A minibinder series against an OmpA-like domain

A tryptophan sits on a helix of the target, an OmpA-like domain-containing protein from Alphaproteobacteria. Together with neighbouring alanines and isoleucines, it forms a nonpolar patch bordered by charged side chains.

Target sequence: MPLAGCAGLGLTDGQAPATPAEAAGFQPGSEEEFMLNAGRRIHFAEGSAAIDPEAEAILIRQAAWLNIYPQWLAKVQGHADDPGGEAANKRLSEQRAKAVFDKLVALGVDPQRLWFKGYGIERPETDCDPQDCARLSRQVTVNLRNEFDDSAPQFKRFGR

Starting binder, 64 residues: MTRIERIVLEVLEEYKKKYPAKDYKVTVEPIELSSNRYIVIAIIYNKKGEVVKLIPMLVILKKQ

All structures and outcomes here are computed predictions rather than measurements, and real binding may differ.

The starting binder lays a three-stranded sheet across target Ile60, Ala64, Trp65, Ile68 and Leu107. The region where its first strand turns into the second meets target Glu22, Glu33 and Asn37. Each mutant is made from and compared with the baseline, the best design up to that point.

Mutant 1. With p.Ile31Phe in the first strand, the modelled interaction gets much stronger. Isoleucine touches only target Arg61, whereas phenylalanine also reaches Asn37, Ala38 and Trp65, probably filling space the shorter side chain leaves open. The pose shifts: binder Ile39 gains target Ala64, while binder Leu33 and Leu54 stop packing against target Asn37 and Ile60, respectively. This becomes the baseline.

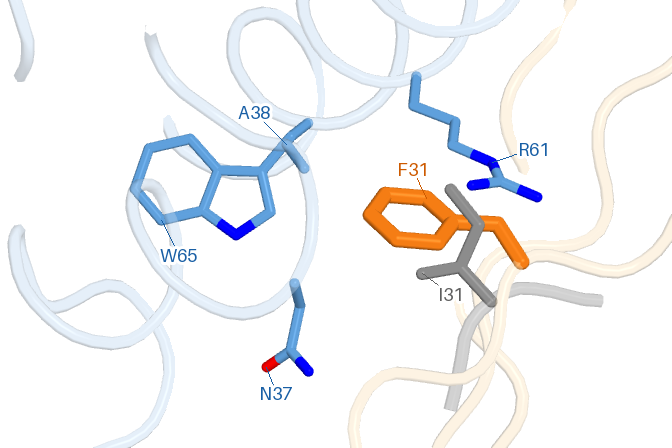
The p.Ile31Phe swap, with the old side chain in gray, the new one in orange, and target Asn37, Ala38, Arg61 and Trp65 in blue. The close-ups each come from a single predicted structure, whose polar contacts are dashed; only those that persist from model to model count as bonds in the text.

Mutant 2. The loop swap p.Leu33Lys makes the modelled interaction much weaker. Leucine's backbone hydrogen-bonds to target Asn37, but the lysine mutant cannot be placed reliably. Lysine has the same backbone groups, so its side chain may disturb how the loop sits. Leucine stays.

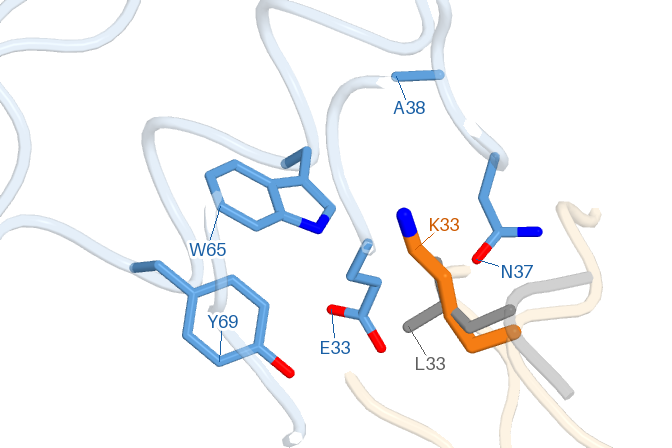
The p.Leu33Lys swap laid onto the earlier pose, near target Glu33, Asn37, Trp65 and Tyr69.

Mutant 3. In the second strand, p.Arg37Val greatly weakens the modelled interaction. Arginine rests against target Pro28, forms a salt bridge with Glu33 and hydrogen-bonds to Tyr69. Short, nonpolar valine can supply neither polar contact, which may explain why no dependable pose emerges. The swap is dropped.

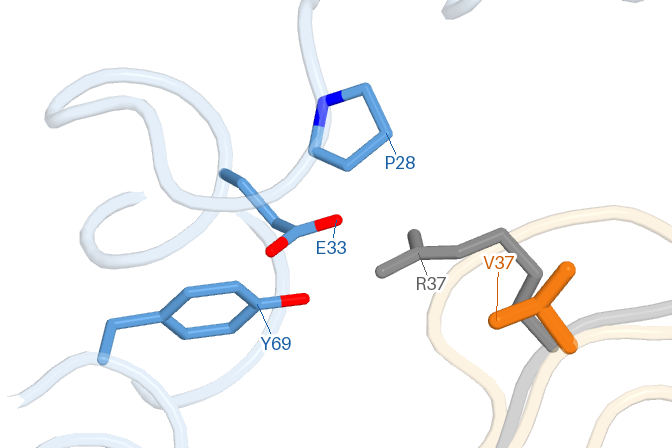
The p.Arg37Val swap on the earlier pose, with target Pro28, Glu33 and Tyr69.

Mutant 4. The modelled interaction gets weaker with p.Ser35Phe. This loop serine only grazes target Glu22 in the baseline, and phenylalanine finds no consistent partner. A small hydroxyl group plausibly suits the nearby carboxylate better than an aromatic ring does. Serine is retained.

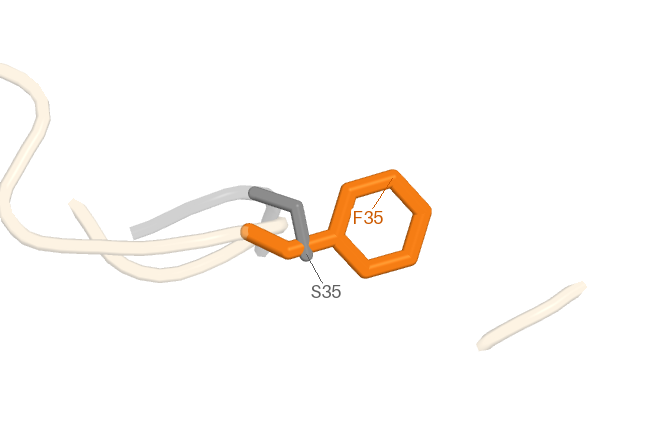
The p.Ser35Phe swap, with the old binder laid onto the new pose and no target residue near enough to draw.

Mutant 5. After p.Leu54Thr in the third strand, the modelled interaction is far weaker. Leucine lies against target Ala64 and Leu107, while the mutant has no trustworthy placement. Threonine is probably too short and polar to cover this hydrophobic surface. The baseline stands.

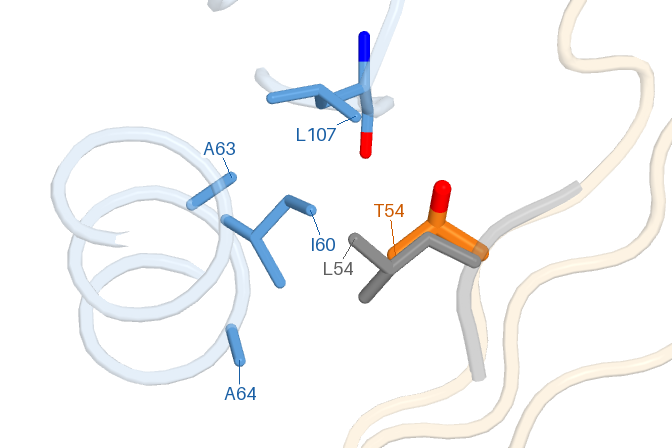
The p.Leu54Thr swap on the earlier pose, beside target Ile60, Ala63, Ala64 and Leu107.

Mutant 6. Further along that strand, p.Leu58Phe leaves the modelled interaction much weaker. Leucine packs against target Ile68, and with phenylalanine the binder's position becomes uncertain. Both are hydrophobic, so the ring's bulk or rigidity is the likelier problem. Leucine remains.

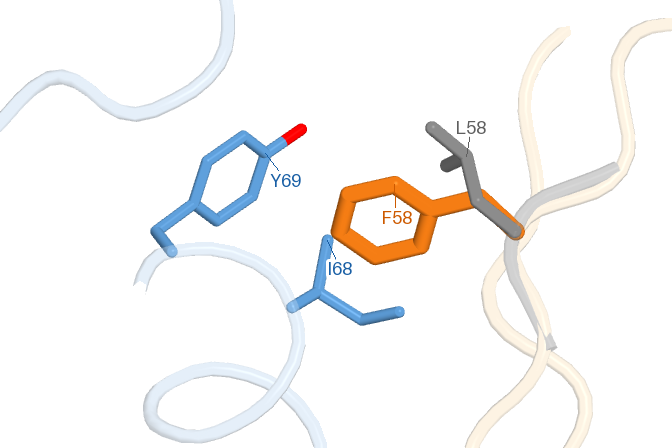
The p.Leu58Phe swap on the earlier pose, next to target Ile68 and Tyr69.

Mutant 7. A much weaker modelled interaction follows p.Phe31Val. Valine keeps target Arg61 but gives up Asn37, Ala38 and Trp65, although binder Leu54 regains target Ile60. This resembles the starting isoleucine, suggesting that side chains branched at the beta carbon lack the reach needed here. Phenylalanine stays in the baseline.

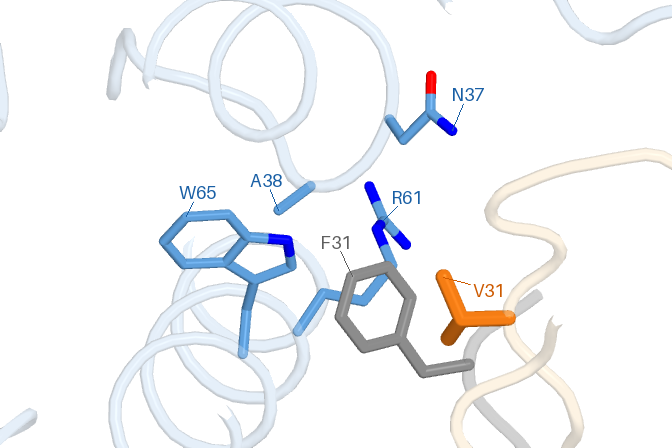
The p.Phe31Val swap among target Asn37, Ala38, Arg61 and Trp65.

Mutant 8. With p.Leu33Asn, the modelled interaction weakens sharply. No reliable pose remains in which to check the backbone bond to target Asn37. Asparagine is neutral and close to leucine in size, so added charge cannot be the only thing this position is sensitive to. The swap is set aside.

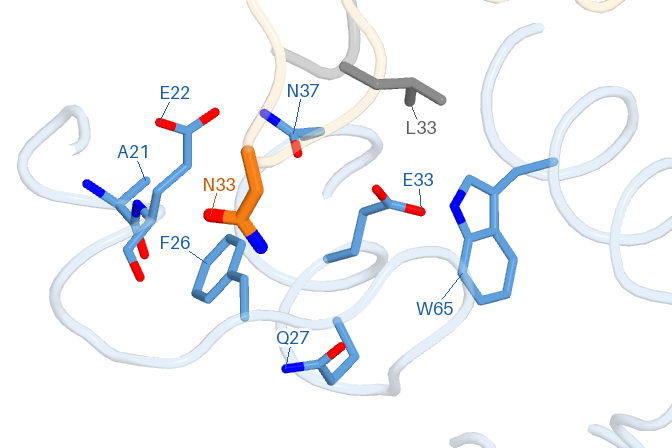
The p.Leu33Asn swap on the earlier pose, with target residues including Glu22, Glu33, Asn37 and Trp65.

Mutant 9. At the same position, p.Leu33Phe makes the modelled interaction far weaker. The pose that held this backbone against target Asn37 again becomes uncertain. Hydrophobicity alone appears insufficient: the three replacements together suggest that the loop needs leucine's particular shape. The baseline is unchanged.

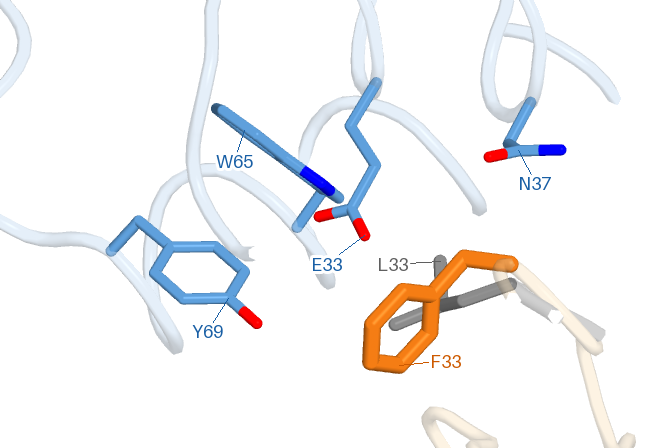
The p.Leu33Phe swap on the earlier pose, near target Glu33, Asn37, Trp65 and Tyr69.

Mutant 10. At the end of the first strand, p.Glu32Gln strengthens the modelled interaction. Glutamate merely brushes target Asn37, whereas glutamine hydrogen-bonds to the backbone of target Pro17 and packs against Thr19. An amide can donate a hydrogen bond to a backbone carbonyl and a carboxylate cannot, which likely lets the binder engage this target loop. The swap is carried forward.

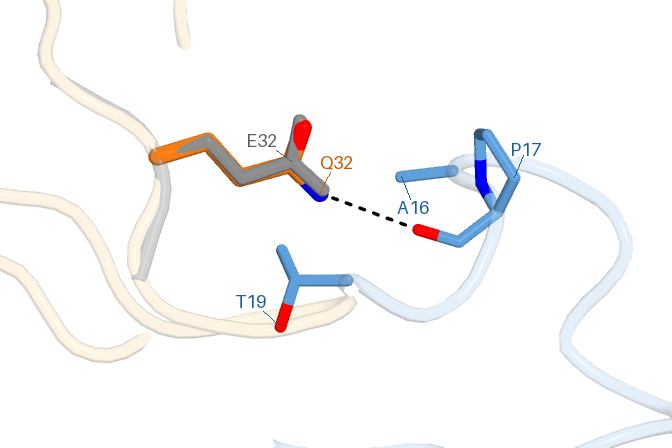
The p.Glu32Gln swap, with the old binder laid onto the new pose beside target Ala16, Pro17 and Thr19.

Mutant 11. Repeated on the new baseline, p.Leu33Lys gives a much weaker modelled interaction. Leucine now makes backbone hydrogen bonds to target Thr19 and Asn37 and leans on target Glu33. Lysine again yields no credible pose, so the neighbouring glutamine does not seem to relax the requirement. Leucine is kept.

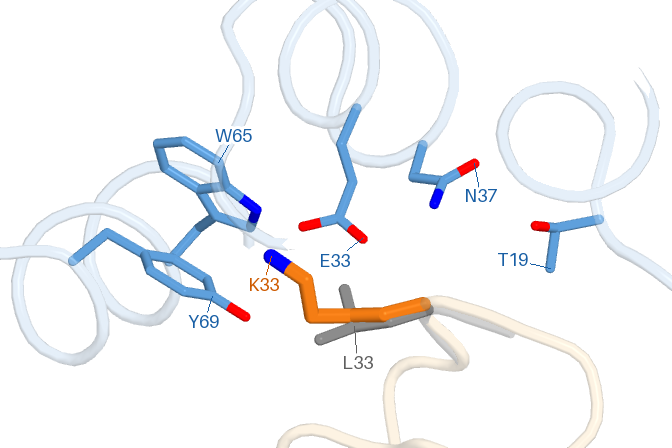
The p.Leu33Lys swap on the earlier pose, with target Thr19, Glu33, Asn37, Trp65 and Tyr69.

Mutant 12. Together, p.Phe31Leu and p.Met57Asp make the modelled interaction stronger. Leucine keeps target Asn37 and Arg61 but loses Ala38 and Trp65. Binder position 57, in the third strand, only skims target Ile68 before and after. Binder Gln32 gains a backbone hydrogen bond to target Asn37, which may offset the lost packing. Neither swap is tested alone, so neither can take the credit, and both enter the baseline.

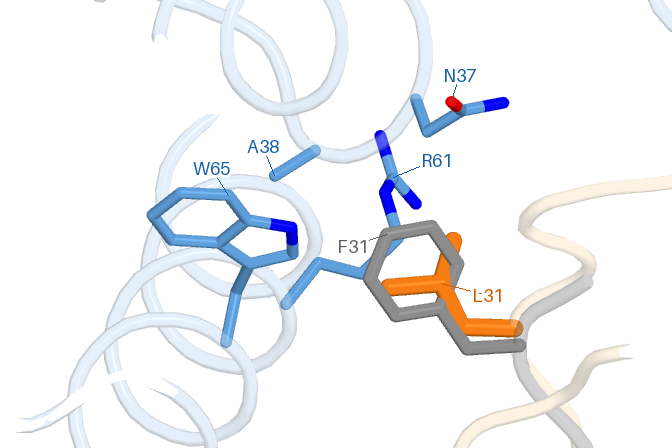
The p.Phe31Leu swap among target Asn37, Ala38, Arg61 and Trp65.

Mutant 13. With p.Tyr45Arg in the second strand, the modelled interaction gets stronger. Tyrosine hardly reaches target Ile60, while arginine forms a salt bridge with target Glu56. Its long, positive side chain seems well matched to this acidic edge of the patch. Binder Leu54 also trades target Ala64 for Ala63. The mutant becomes the baseline.

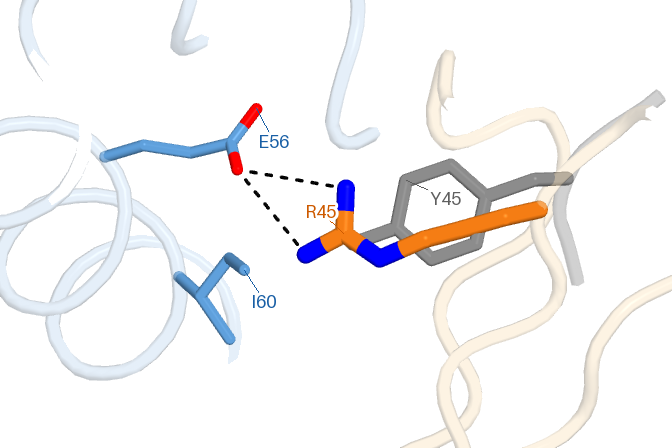
The p.Tyr45Arg swap beside target Glu56 and Ile60.

Mutant 14. In the binder's helix, p.Lys18Ile weakens the modelled interaction. Neither side chain has a lasting contact with the target, and the only gain is binder Thr2 touching target Thr12. The contacts do not explain the result. Lysine stays.

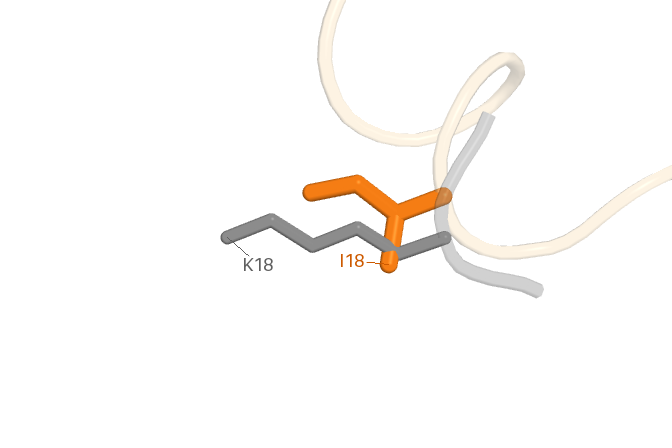
The p.Lys18Ile swap, with no target residue close enough to draw.

Mutant 15. The modelled interaction is about the same after p.Arg3Gln. Neither residue at this helix position holds on to the target, which fits the lack of effect. The baseline keeps arginine.

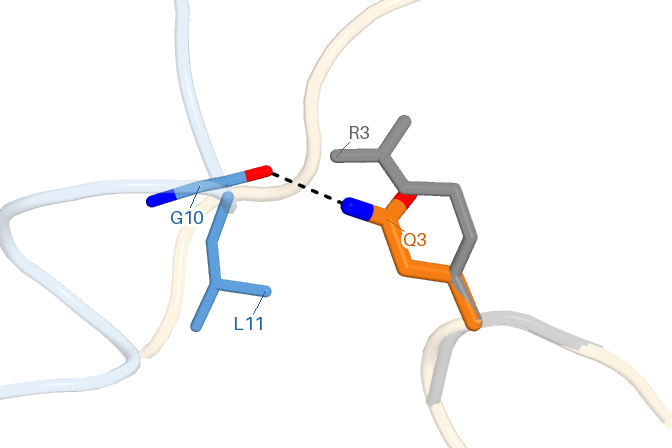
The p.Arg3Gln swap, with the old binder laid onto the new pose and target Gly10 and Leu11 shown.

Mutant 16. With p.Leu54His, the modelled interaction becomes much weaker. Histidine keeps leucine's contacts with target Ile60 and Leu107 and adds a hydrogen bond to the Leu107 backbone, but loses Ala63. The pose shifts, and binder Pro56 leaves target Ile68. As with threonine, a polar side chain seems a poor substitute for aliphatic packing, even with an extra bond. The swap is dropped.

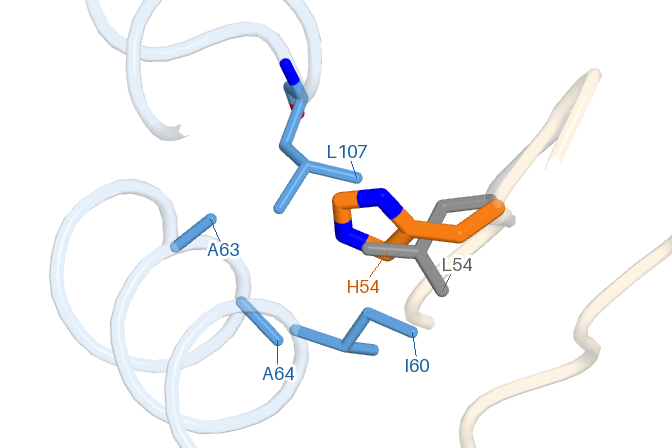
The p.Leu54His swap, with the old binder laid onto the new pose near target Ile60, Ala63, Ala64 and Leu107.

Mutant 17. Combining p.Ser35Glu and p.Leu54Trp makes the modelled interaction far weaker. In the baseline, serine hydrogen-bonds to target Glu22 through both side chain and backbone, and leucine covers target Ile60, Ala63 and Leu107. The mutant cannot be positioned with confidence. Glutamate may repel target Glu22 and tryptophan may crowd the patch, but their effects cannot be separated. Neither is kept.

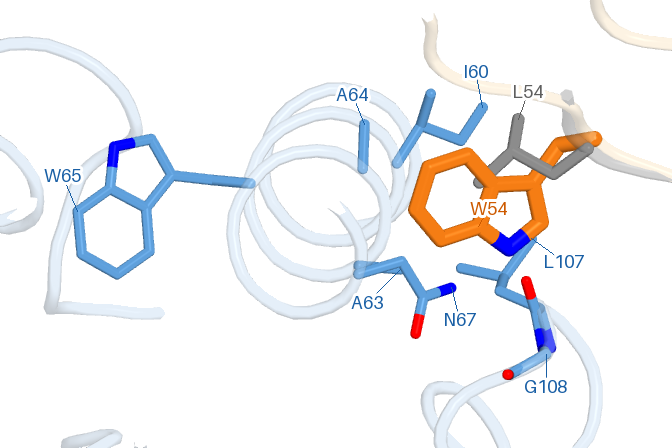
The p.Leu54Trp swap on the earlier pose, with target residues including Ile60, Ala63, Ala64 and Leu107.

The best design overall is mutant 13, which differs from the start by p.Ile31Leu, p.Glu32Gln, p.Tyr45Arg and p.Met57Asp. Its modelled interaction is much stronger than the starting binder's, and its interface is predicted with confidence.

Final binder: MTRIERIVLEVLEEYKKKYPAKDYKVTVEPLQLSSNRYIVIAIIRNKKGEVVKLIPDLVILKKQ

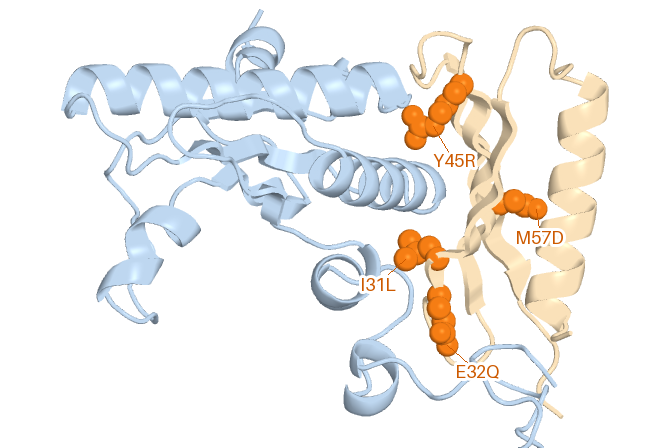
The final complex, with the target in pale blue, the binder in pale orange and the side chains that differ from the start as orange spheres.

Against this target, the predictions favor an aliphatic sheet face with polar partners at its edges. Binder Ile39, Ile41, Ile43, Val51, Leu54, Pro56 and Leu58 cover the nonpolar patch. Of these, only positions 54 and 58 are varied, and both do best as leucine. Binder position 31 favors phenylalanine over isoleucine or valine. Leucine also serves there, tested only alongside Asp57, and in the final model it packs against target Arg61 alone.

At the edges, the predictions favor arginines at binder positions 37 and 45, paired with target Glu33 and Glu56. They also favor a hydrogen-bond donor, Gln32, facing the target Pro17 backbone, and a small polar Ser35 beside target Glu22. Binder Leu33, whose backbone bonds to target Thr19 and Asn37, tolerates none of the replacements tried. The changes to avoid, by these predictions, are replacing that leucine, removing the binder's Arg37, placing polar residues at position 54, and putting bulky rings at positions 35 or 58.